Interviewer: The target is a PTS EIIA type-1 domain-containing protein from Bacilli.

Its sequence is: MFNFFKKKNSVTAPMRGTLLPLSQVSDPVFASKAMGDGFAVEPTDGGVYSPVSGKVTSIFPTKHAFGLVDEKGHEILVHIGIDTVSLQGEGFEVFVSEDDAVNTATKLAAVDLSVLKAQQKPATTMVIFTNQPELEINIVKSNVTAQAEVLAY

The starting minibinder is: GLTPEERRRLIEGIDTFEYLARAPLKNARRLPKEVGRFIYNRFIAIIRAFSPDVARRVEREAPREELLARADEPDDFFDELIAVIARAIDAAQ

Modelled complex:
């Protein structure tokens, strides 16, 4: 009977800042949900934490994005900023490796927000569920701390 | 057509998704049809966010089911589809 009480998997904010719907992101690929539904944070601090418990499946060479898989097999993209691939890794530090186990307290990266501002790159950070085509996520804009619960499955 | 900035953003979106999609398939010898359809549809959705005309051109040159029927290995599927996408983007100057 303990399976009745199995907790849902939490999905948390990866950064401190303002939580917003994906449709309000300034990049049409993300805002159109072409890569999947999700949510975004306009960050006030550069610490980036895993939004899920699971595993790191990929780290982009330019350090601005991470592929994760959660414990239920959901594939997640964490994309830090907009057009930040063009920074070629400047302003990013990575604290994980591919295949590392993660949870919502695991720091993936630090981004230097002053570098993004100087290069005129929005720091808007997106959490995208890339293999869940039926998933619909409804977000009410709010202030969050990193690790604050955004939704549960 | 696409403006130069729209073209750059589209290419970045395609490259982002290609990188994500290839990673779990790097050791696969075959592309399951359902996985292939999902990947194809994602590429089309990314393109359509910028240009329905470019998306239609890709669909005409490489119809999904015909591509999946002839591209049994993941690398063949990606190489052919990406080449078609690149040509369609170039034609939209």
């Amino acid at each position: 009977m303990f399976n009745f009480f199995k907790k849902k998997n939490s999905v948390t904010a990866p950064m401190r800042g303002t939580l917003l719907p994906l449709s309000q992101v300034s990049d049409p690929v993300f805002a159109s949900k072409a890569m999947g539904d999700g949510f975004a944070v306009e960050p006030t601090d550069g610490g980036v934490y895993s939004p899920v418990s699971g595993k790191v499946t990929s780290i982009f060479p330019t350090k601005h994005a991470f592929g994760l898989v959660d414990e239920k097999g959901h594939e997640i993209l964490v994309h830090i900023g907009i057009d930040t691939v063009s920074l070629q890794g400047e302003g990013f530090e990575v604290f994980v490796s591919e295949d590392d186990a993660v949870n919502t307290a695991t720091k993936l990266a630090a981004v230097d927000l002053s570098v993004l501002k100087a290069q005129q790159k929005p720091a808007t950070t997106m959490v995208i569920f890339t293999n869940q085509p039926e998933l619909e996520i409804n977000i009410v804009k709010s202030n969050v701390t990193a690790q604050a619960e955004v939704l549960a499955y | 057509g696409l403006t130069p900035e729209e073209r750059r953003r589209l290419i970045e979106g395609i490259d982002t998704f290609e990188y994500l999609a290839r990673a779990p398939l790097k050791n696969a010898r075959r592309l399951p049809k359902e996985v292939g359809r999902f990947i194809y549809n994602r590429f089309i959705a990314i393109i359509r966010a910028f240009s329905p005309d470019v998306a239609r051109r890709v669909e005409r040159e490489a119809p999904r089911e015909e591509l999946l029927a002839r591209a049994d290995e993941p690398d063949d599927f990606f190489d052919e589809l990406i080449a078609v996408i690149a040509r369609a983007i170039d034609a939209a100057q």

Designer: All structures and binding changes here are computed predictions, unconfirmed by measurement.

Interviewer: What does E12→K, in the binder's first helix, do?

Designer: It is predicted to destabilize the complex greatly. Binder E12 rests against target V85 and lies near the negatively charged target D83, so a positive charge might look attractive. With lysine, however, the binder has no reliably predicted position on the target, and the old contacts don't explain why. E12 stays.

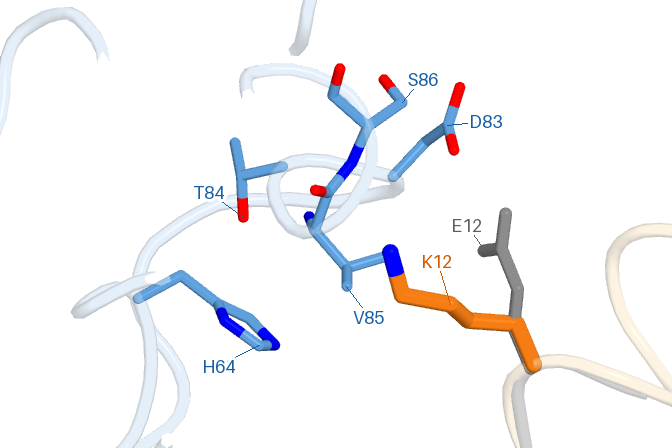
E12→K overlaid on the parent's pose near target D83 and V85, with the old side chain gray, the new one orange and target residues blue. Each close-up shows one of several predicted models, with close polar atoms joined by dashes; only those that persist from model to model count as bonds in the text.

Interviewer: What about F38→L, in the binder's second helix?

Designer: That variant is expected to be a much weaker binder. F38 lies against N131 and P133 in a target loop, and with leucine the binding arrangement becomes uncertain. Leucine is still hydrophobic, but it may be too small to cover the surface that the flat ring does. The parent sequence keeps F38.

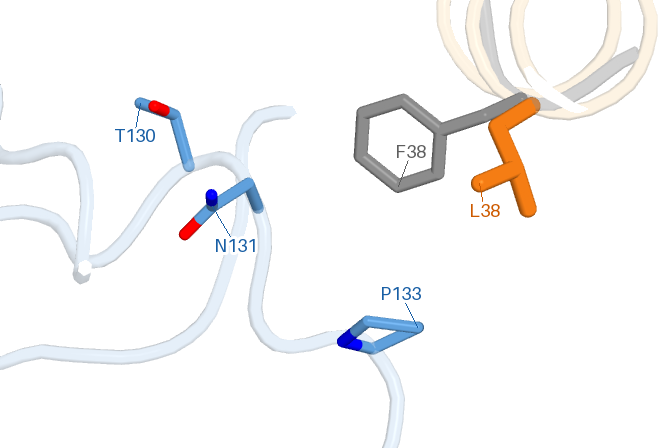
F38→L overlaid on the parent's pose, with target T130, N131 and P133.

Interviewer: How does T16→S fare in the first helix?

Designer: It is expected to reduce affinity sharply, so T16 stays. The threonine touches target M35 and F60, both nonpolar, whereas the serine variant gives no dependable picture of the interface. Serine keeps the hydroxyl and lacks the methyl group, which suggests that this small piece of hydrophobic surface matters.

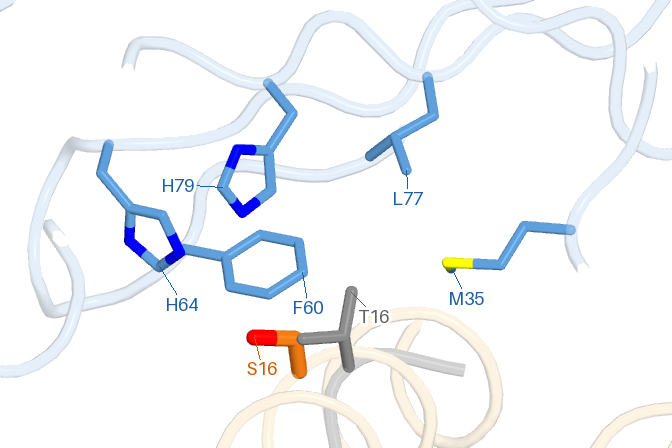
T16→S with target M35, F60, H64, L77 and H79.

Interviewer: And L20→W, a turn further along that helix?

Designer: It gives a far poorer predicted binder. L20 fits against target F60 and the strand residue L77. Where tryptophan would settle is unclear, but its rigid double ring may need more room than this site offers. The parent sequence retains leucine.

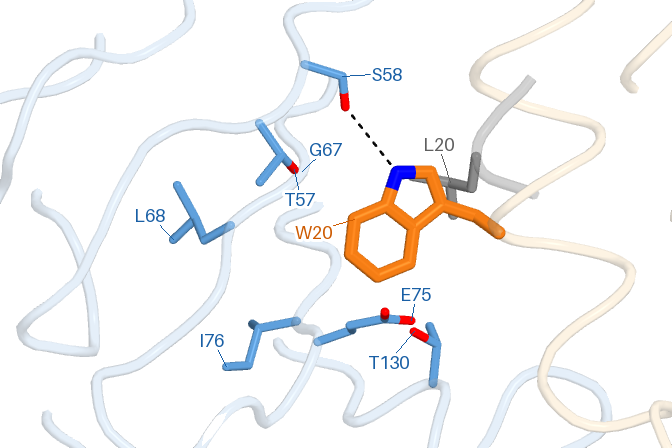
L20→W with target residues including T57, L68, E75 and T130.

Interviewer: What happens with A45→M in the second helix?

Designer: The replacement is predicted to destabilize the complex severely. Binder A45 meets target A34, and two alanines in contact allow the backbones to come close. A long methionine could hold them apart, although the variant's placement is too uncertain to show that. A45 stays.

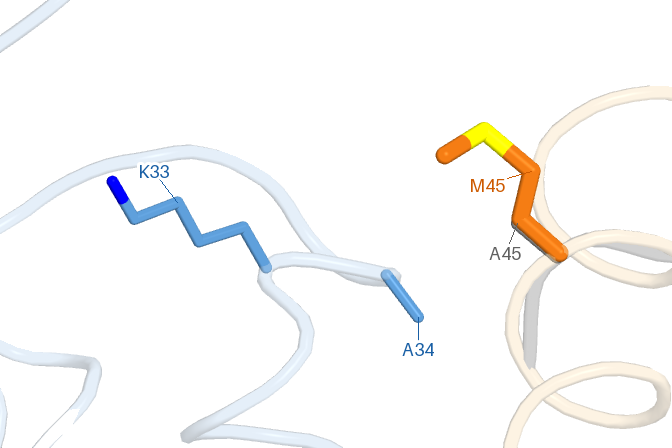
A45→M overlaid on the parent's pose, beside target K33 and A34.

Interviewer: Back at binder position 12, what does E12→R do?

Designer: It is expected to reduce affinity greatly, and is not kept. Arginine could in principle pair with target D83, but no trustworthy arrangement replaces the one with glutamate against target V85. Binder R8 and R9 already form salt bridges with D83, so perhaps another positive side chain, whether lysine or arginine, disturbs that cluster.

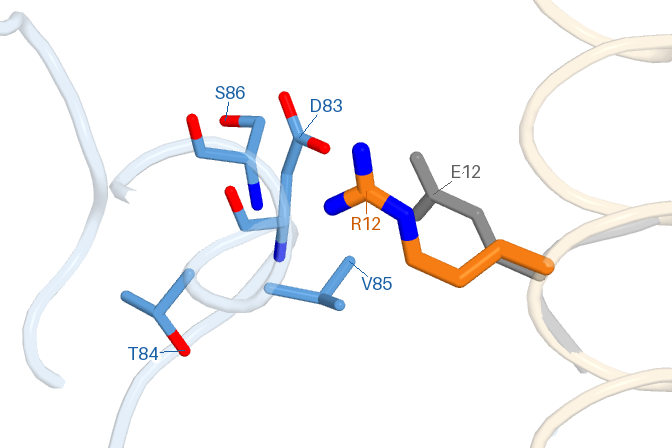
E12→R overlaid on the parent's pose, with target D83, T84, V85 and S86.

Interviewer: What about P24→F in the first helix?

Designer: This variant is expected to be a much stronger binder. Proline makes no lasting contact with the target, while phenylalanine lies against T57, L68 and E75 on the target's strands. Nearby, the binder's loop residue K26 gains salt bridges with target E98 and D99.

The ring probably helps by burying more surface, and removing proline may also let the backbone position K26 better, though these effects can't be separated. The variant becomes the parent sequence.

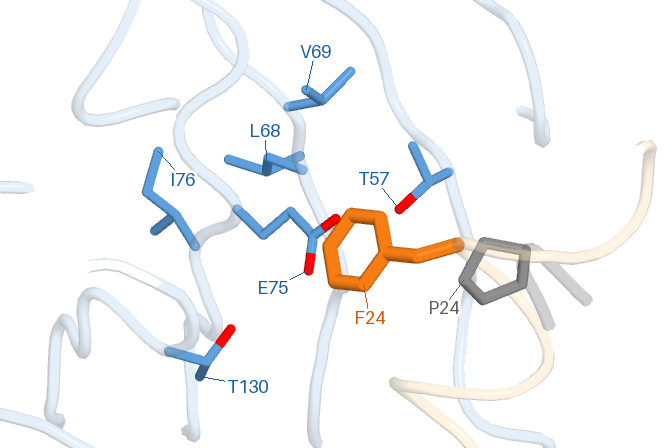
P24→F with target residues including T57, L68 and E75.

Interviewer: With F24 in place, what does F50→L do in the second helix?

Designer: It is expected to enhance affinity. Both side chains touch P28 and V29 in a target helix, so the contacts alone don't explain the gain. Leucine may fit that nonpolar patch more comfortably, and it generally suits a helix well. L50 joins F24 in the parent sequence.

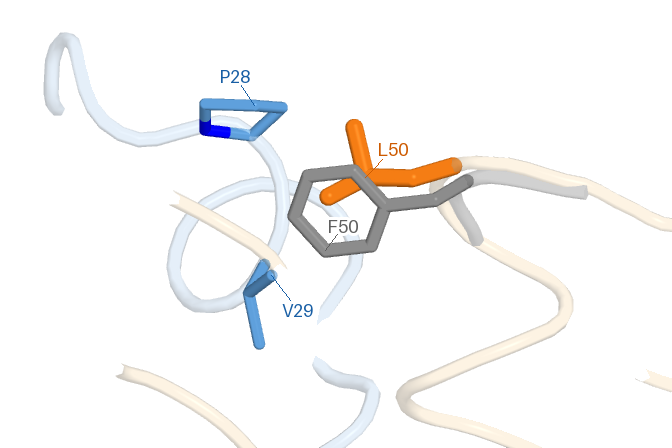
F50→L beside target P28 and V29.

Interviewer: How does K26→R, in the binder's loop, compare?

Designer: It is a far poorer predicted binder, despite keeping the charge. Lysine pairs with both E98 and D99 of the target. Arginine keeps the bridge to D99 and adds a hydrogen bond to the backbone of target T57, but loses E98. The new bond apparently can't make up for engaging only part of the acidic pair. K26 stays.

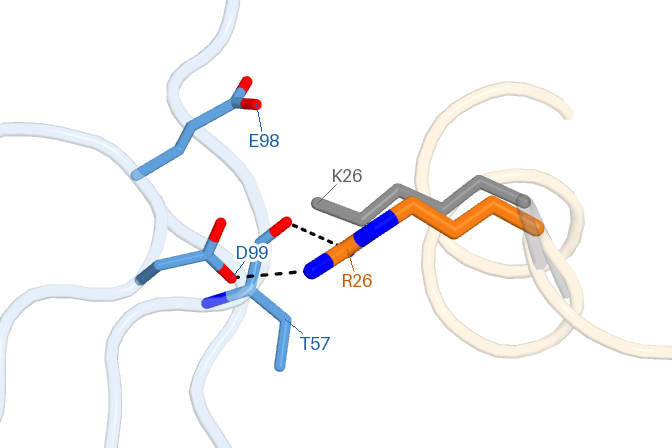
K26→R with target T57, E98 and D99.

Interviewer: And R42→V in the second helix?

Designer: It is predicted to destabilize the complex markedly. Binder R42 donates hydrogen bonds to the backbone of target A34 and T130 while lying against M35. The valine variant can't be placed with confidence, plausibly because a short, nonpolar side chain can neither reach those backbone groups nor bond to them. The parent sequence keeps R42.

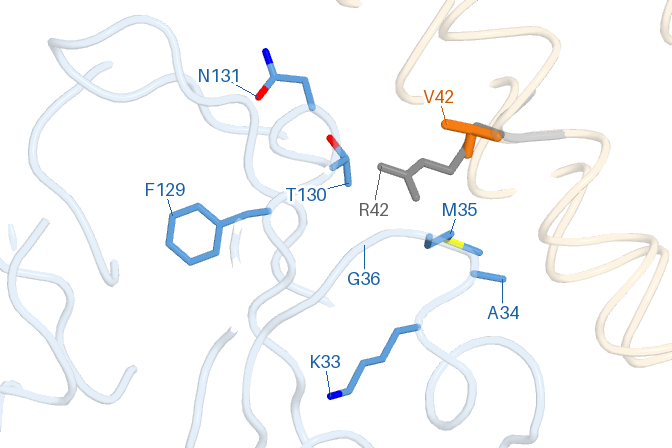
R42→V overlaid on the parent's pose, with target residues including A34, M35 and T130.

Interviewer: What does E12→K do now that the parent sequence carries F24 and L50?

Designer: The variant is again expected to be a much weaker binder. Glutamate still sits against target V85 and near D83, and lysine again leaves the binding geometry unresolved. The gains elsewhere don't appear to make this charge reversal tolerable, so E12 remains.

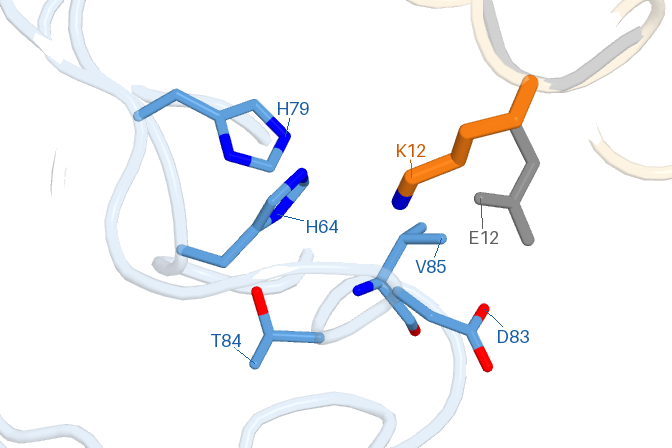
E12→K overlaid on the parent's pose, with target H64, H79, D83, T84 and V85.

Interviewer: What about R9→K in the first helix?

Designer: Predicted affinity is essentially unchanged. Arginine forms salt bridges with target D27 and D83 and also leans against D83. Lysine keeps only the bridge to D27, which suggests that this position's contact with D83 is dispensable, perhaps because binder R8 also pairs with it. With no clear gain, R9 stays.

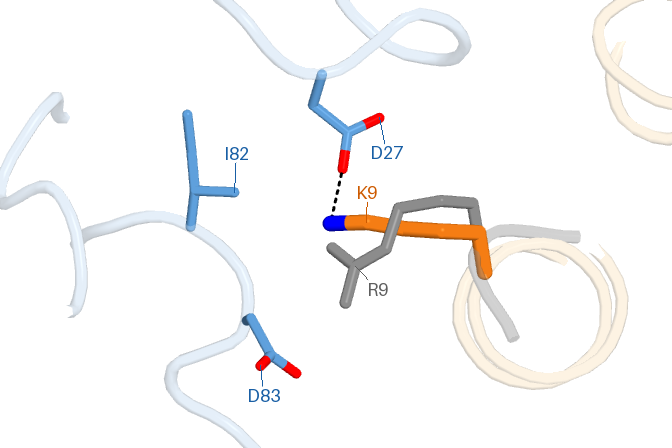
R9→K with target D27, I82 and D83.

Interviewer: How does Y19→M, in the same helix, fare?

Designer: It is expected to reduce affinity. Tyrosine rests on target F60 and P61 and makes a hydrogen bond to the backbone of I59. Methionine preserves the nonpolar contacts but loses the bond. That is a likely cause, though the ring's shape may count too. The parent sequence retains Y19.

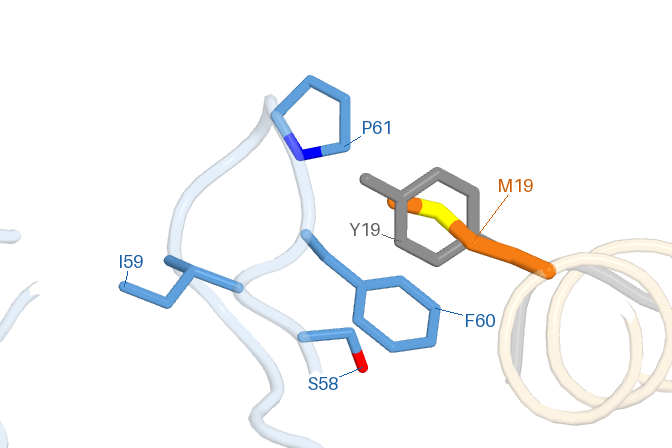
Y19→M with target S58, I59, F60 and P61.

Interviewer: And R9→N?

Designer: That gives a much poorer predicted binder, and is not carried forward. Asparagine, short and neutral, only grazes target D27, P28 and V29, and the salt bridges to D27 and D83 are gone. Since lysine is tolerated with D27 alone, the position seems to need a positive charge on a chain long enough to reach that aspartate.

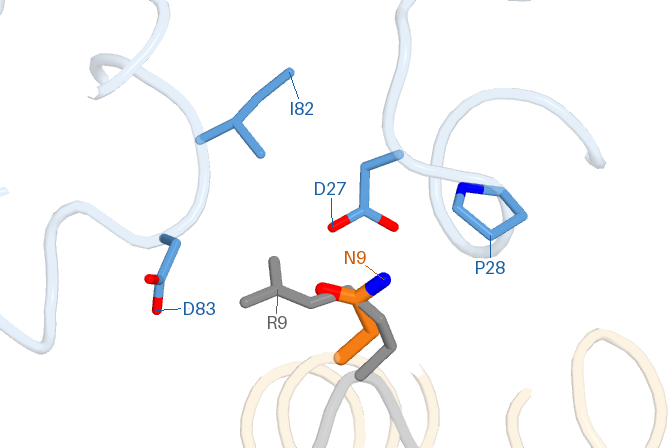
R9→N with target D27, P28, I82 and D83.

Interviewer: What happens with V35→K in the second helix?

Designer: It is predicted to stabilize the complex. Valine has no consistent partner on the target, whereas lysine reaches the strand residue E75 and forms a salt bridge. This probably adds an attraction without giving up an existing contact. K35 is carried forward with F24 and L50.

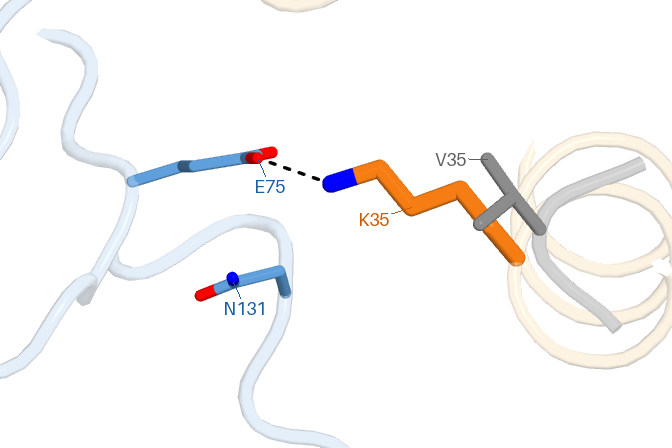
V35→K with target E75 and N131.

Interviewer: What does R42→G do in that parent sequence?

Designer: It is expected to reduce affinity steeply, so R42 stays. Glycine removes the side chain that bonds to the backbone of target A34 and T130 and covers M35, and no convincing bound arrangement emerges. It may also loosen the helix, but valine fares badly too, so losing arginine's contacts is the simpler shared explanation.

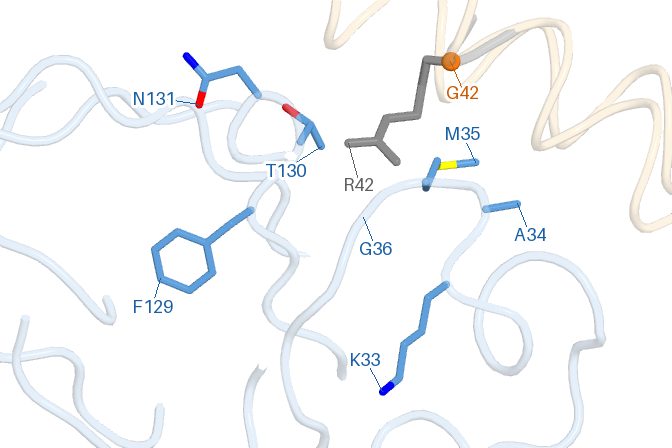
R42→G overlaid on the parent's pose, with target residues including A34, M35 and T130.

Interviewer: Which variant comes out best overall?

Designer: The one combining P24→F, V35→K and F50→L. It is a far better predicted binder than the starting design, and its interface is modelled with confidence.

Its sequence is: GLTPEERRRLIEGIDTFEYLARAFLKNARRLPKEKGRFIYNRFIAIIRALSPDVARRVEREAPREELLARADEPDDFFDELIAVIARAIDAAQ

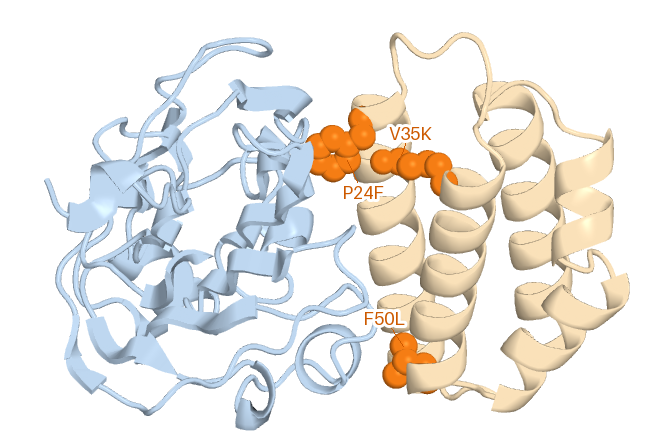
The whole final complex, with the target pale blue, the binder pale orange and the replaced side chains F24, K35 and L50 as orange spheres.

Interviewer: What does this target want from a binder?

Designer: The predictions favor nonpolar contacts of closely matched size. On the binder's first helix, that means T16 against target M35 and F60, L20 against L77 and T130, and an aromatic F24 over T57, L68 and E75. On the second, it means a ring at 38 against the target loop from T130 to P133, a small A45 opposite A34, and leucine at 50 against P28 and V29. Binder I46 touches target V29, A34 and M35, though no variant tests it.

They also favor side chains that hydrogen-bond to the target's backbone, Y19 to I59 and R42 to A34 and T130, and long, positive side chains facing its acids. Arginine or lysine at binder position 9 pairs with target D27, K26 with E98 and D99, and K35 with E75. The untested R8 pairs with target D83.

The replacements to avoid, by these predictions, are extra bulk at binder positions 20 and 45, smaller side chains at 16, 38 and 42, a short neutral one at 9, and loss of the hydrogen-bonding tyrosine at 19. Charge alone is an unreliable guide: lysine is favored over arginine at 26, and glutamate over either at 12, even beside target D83.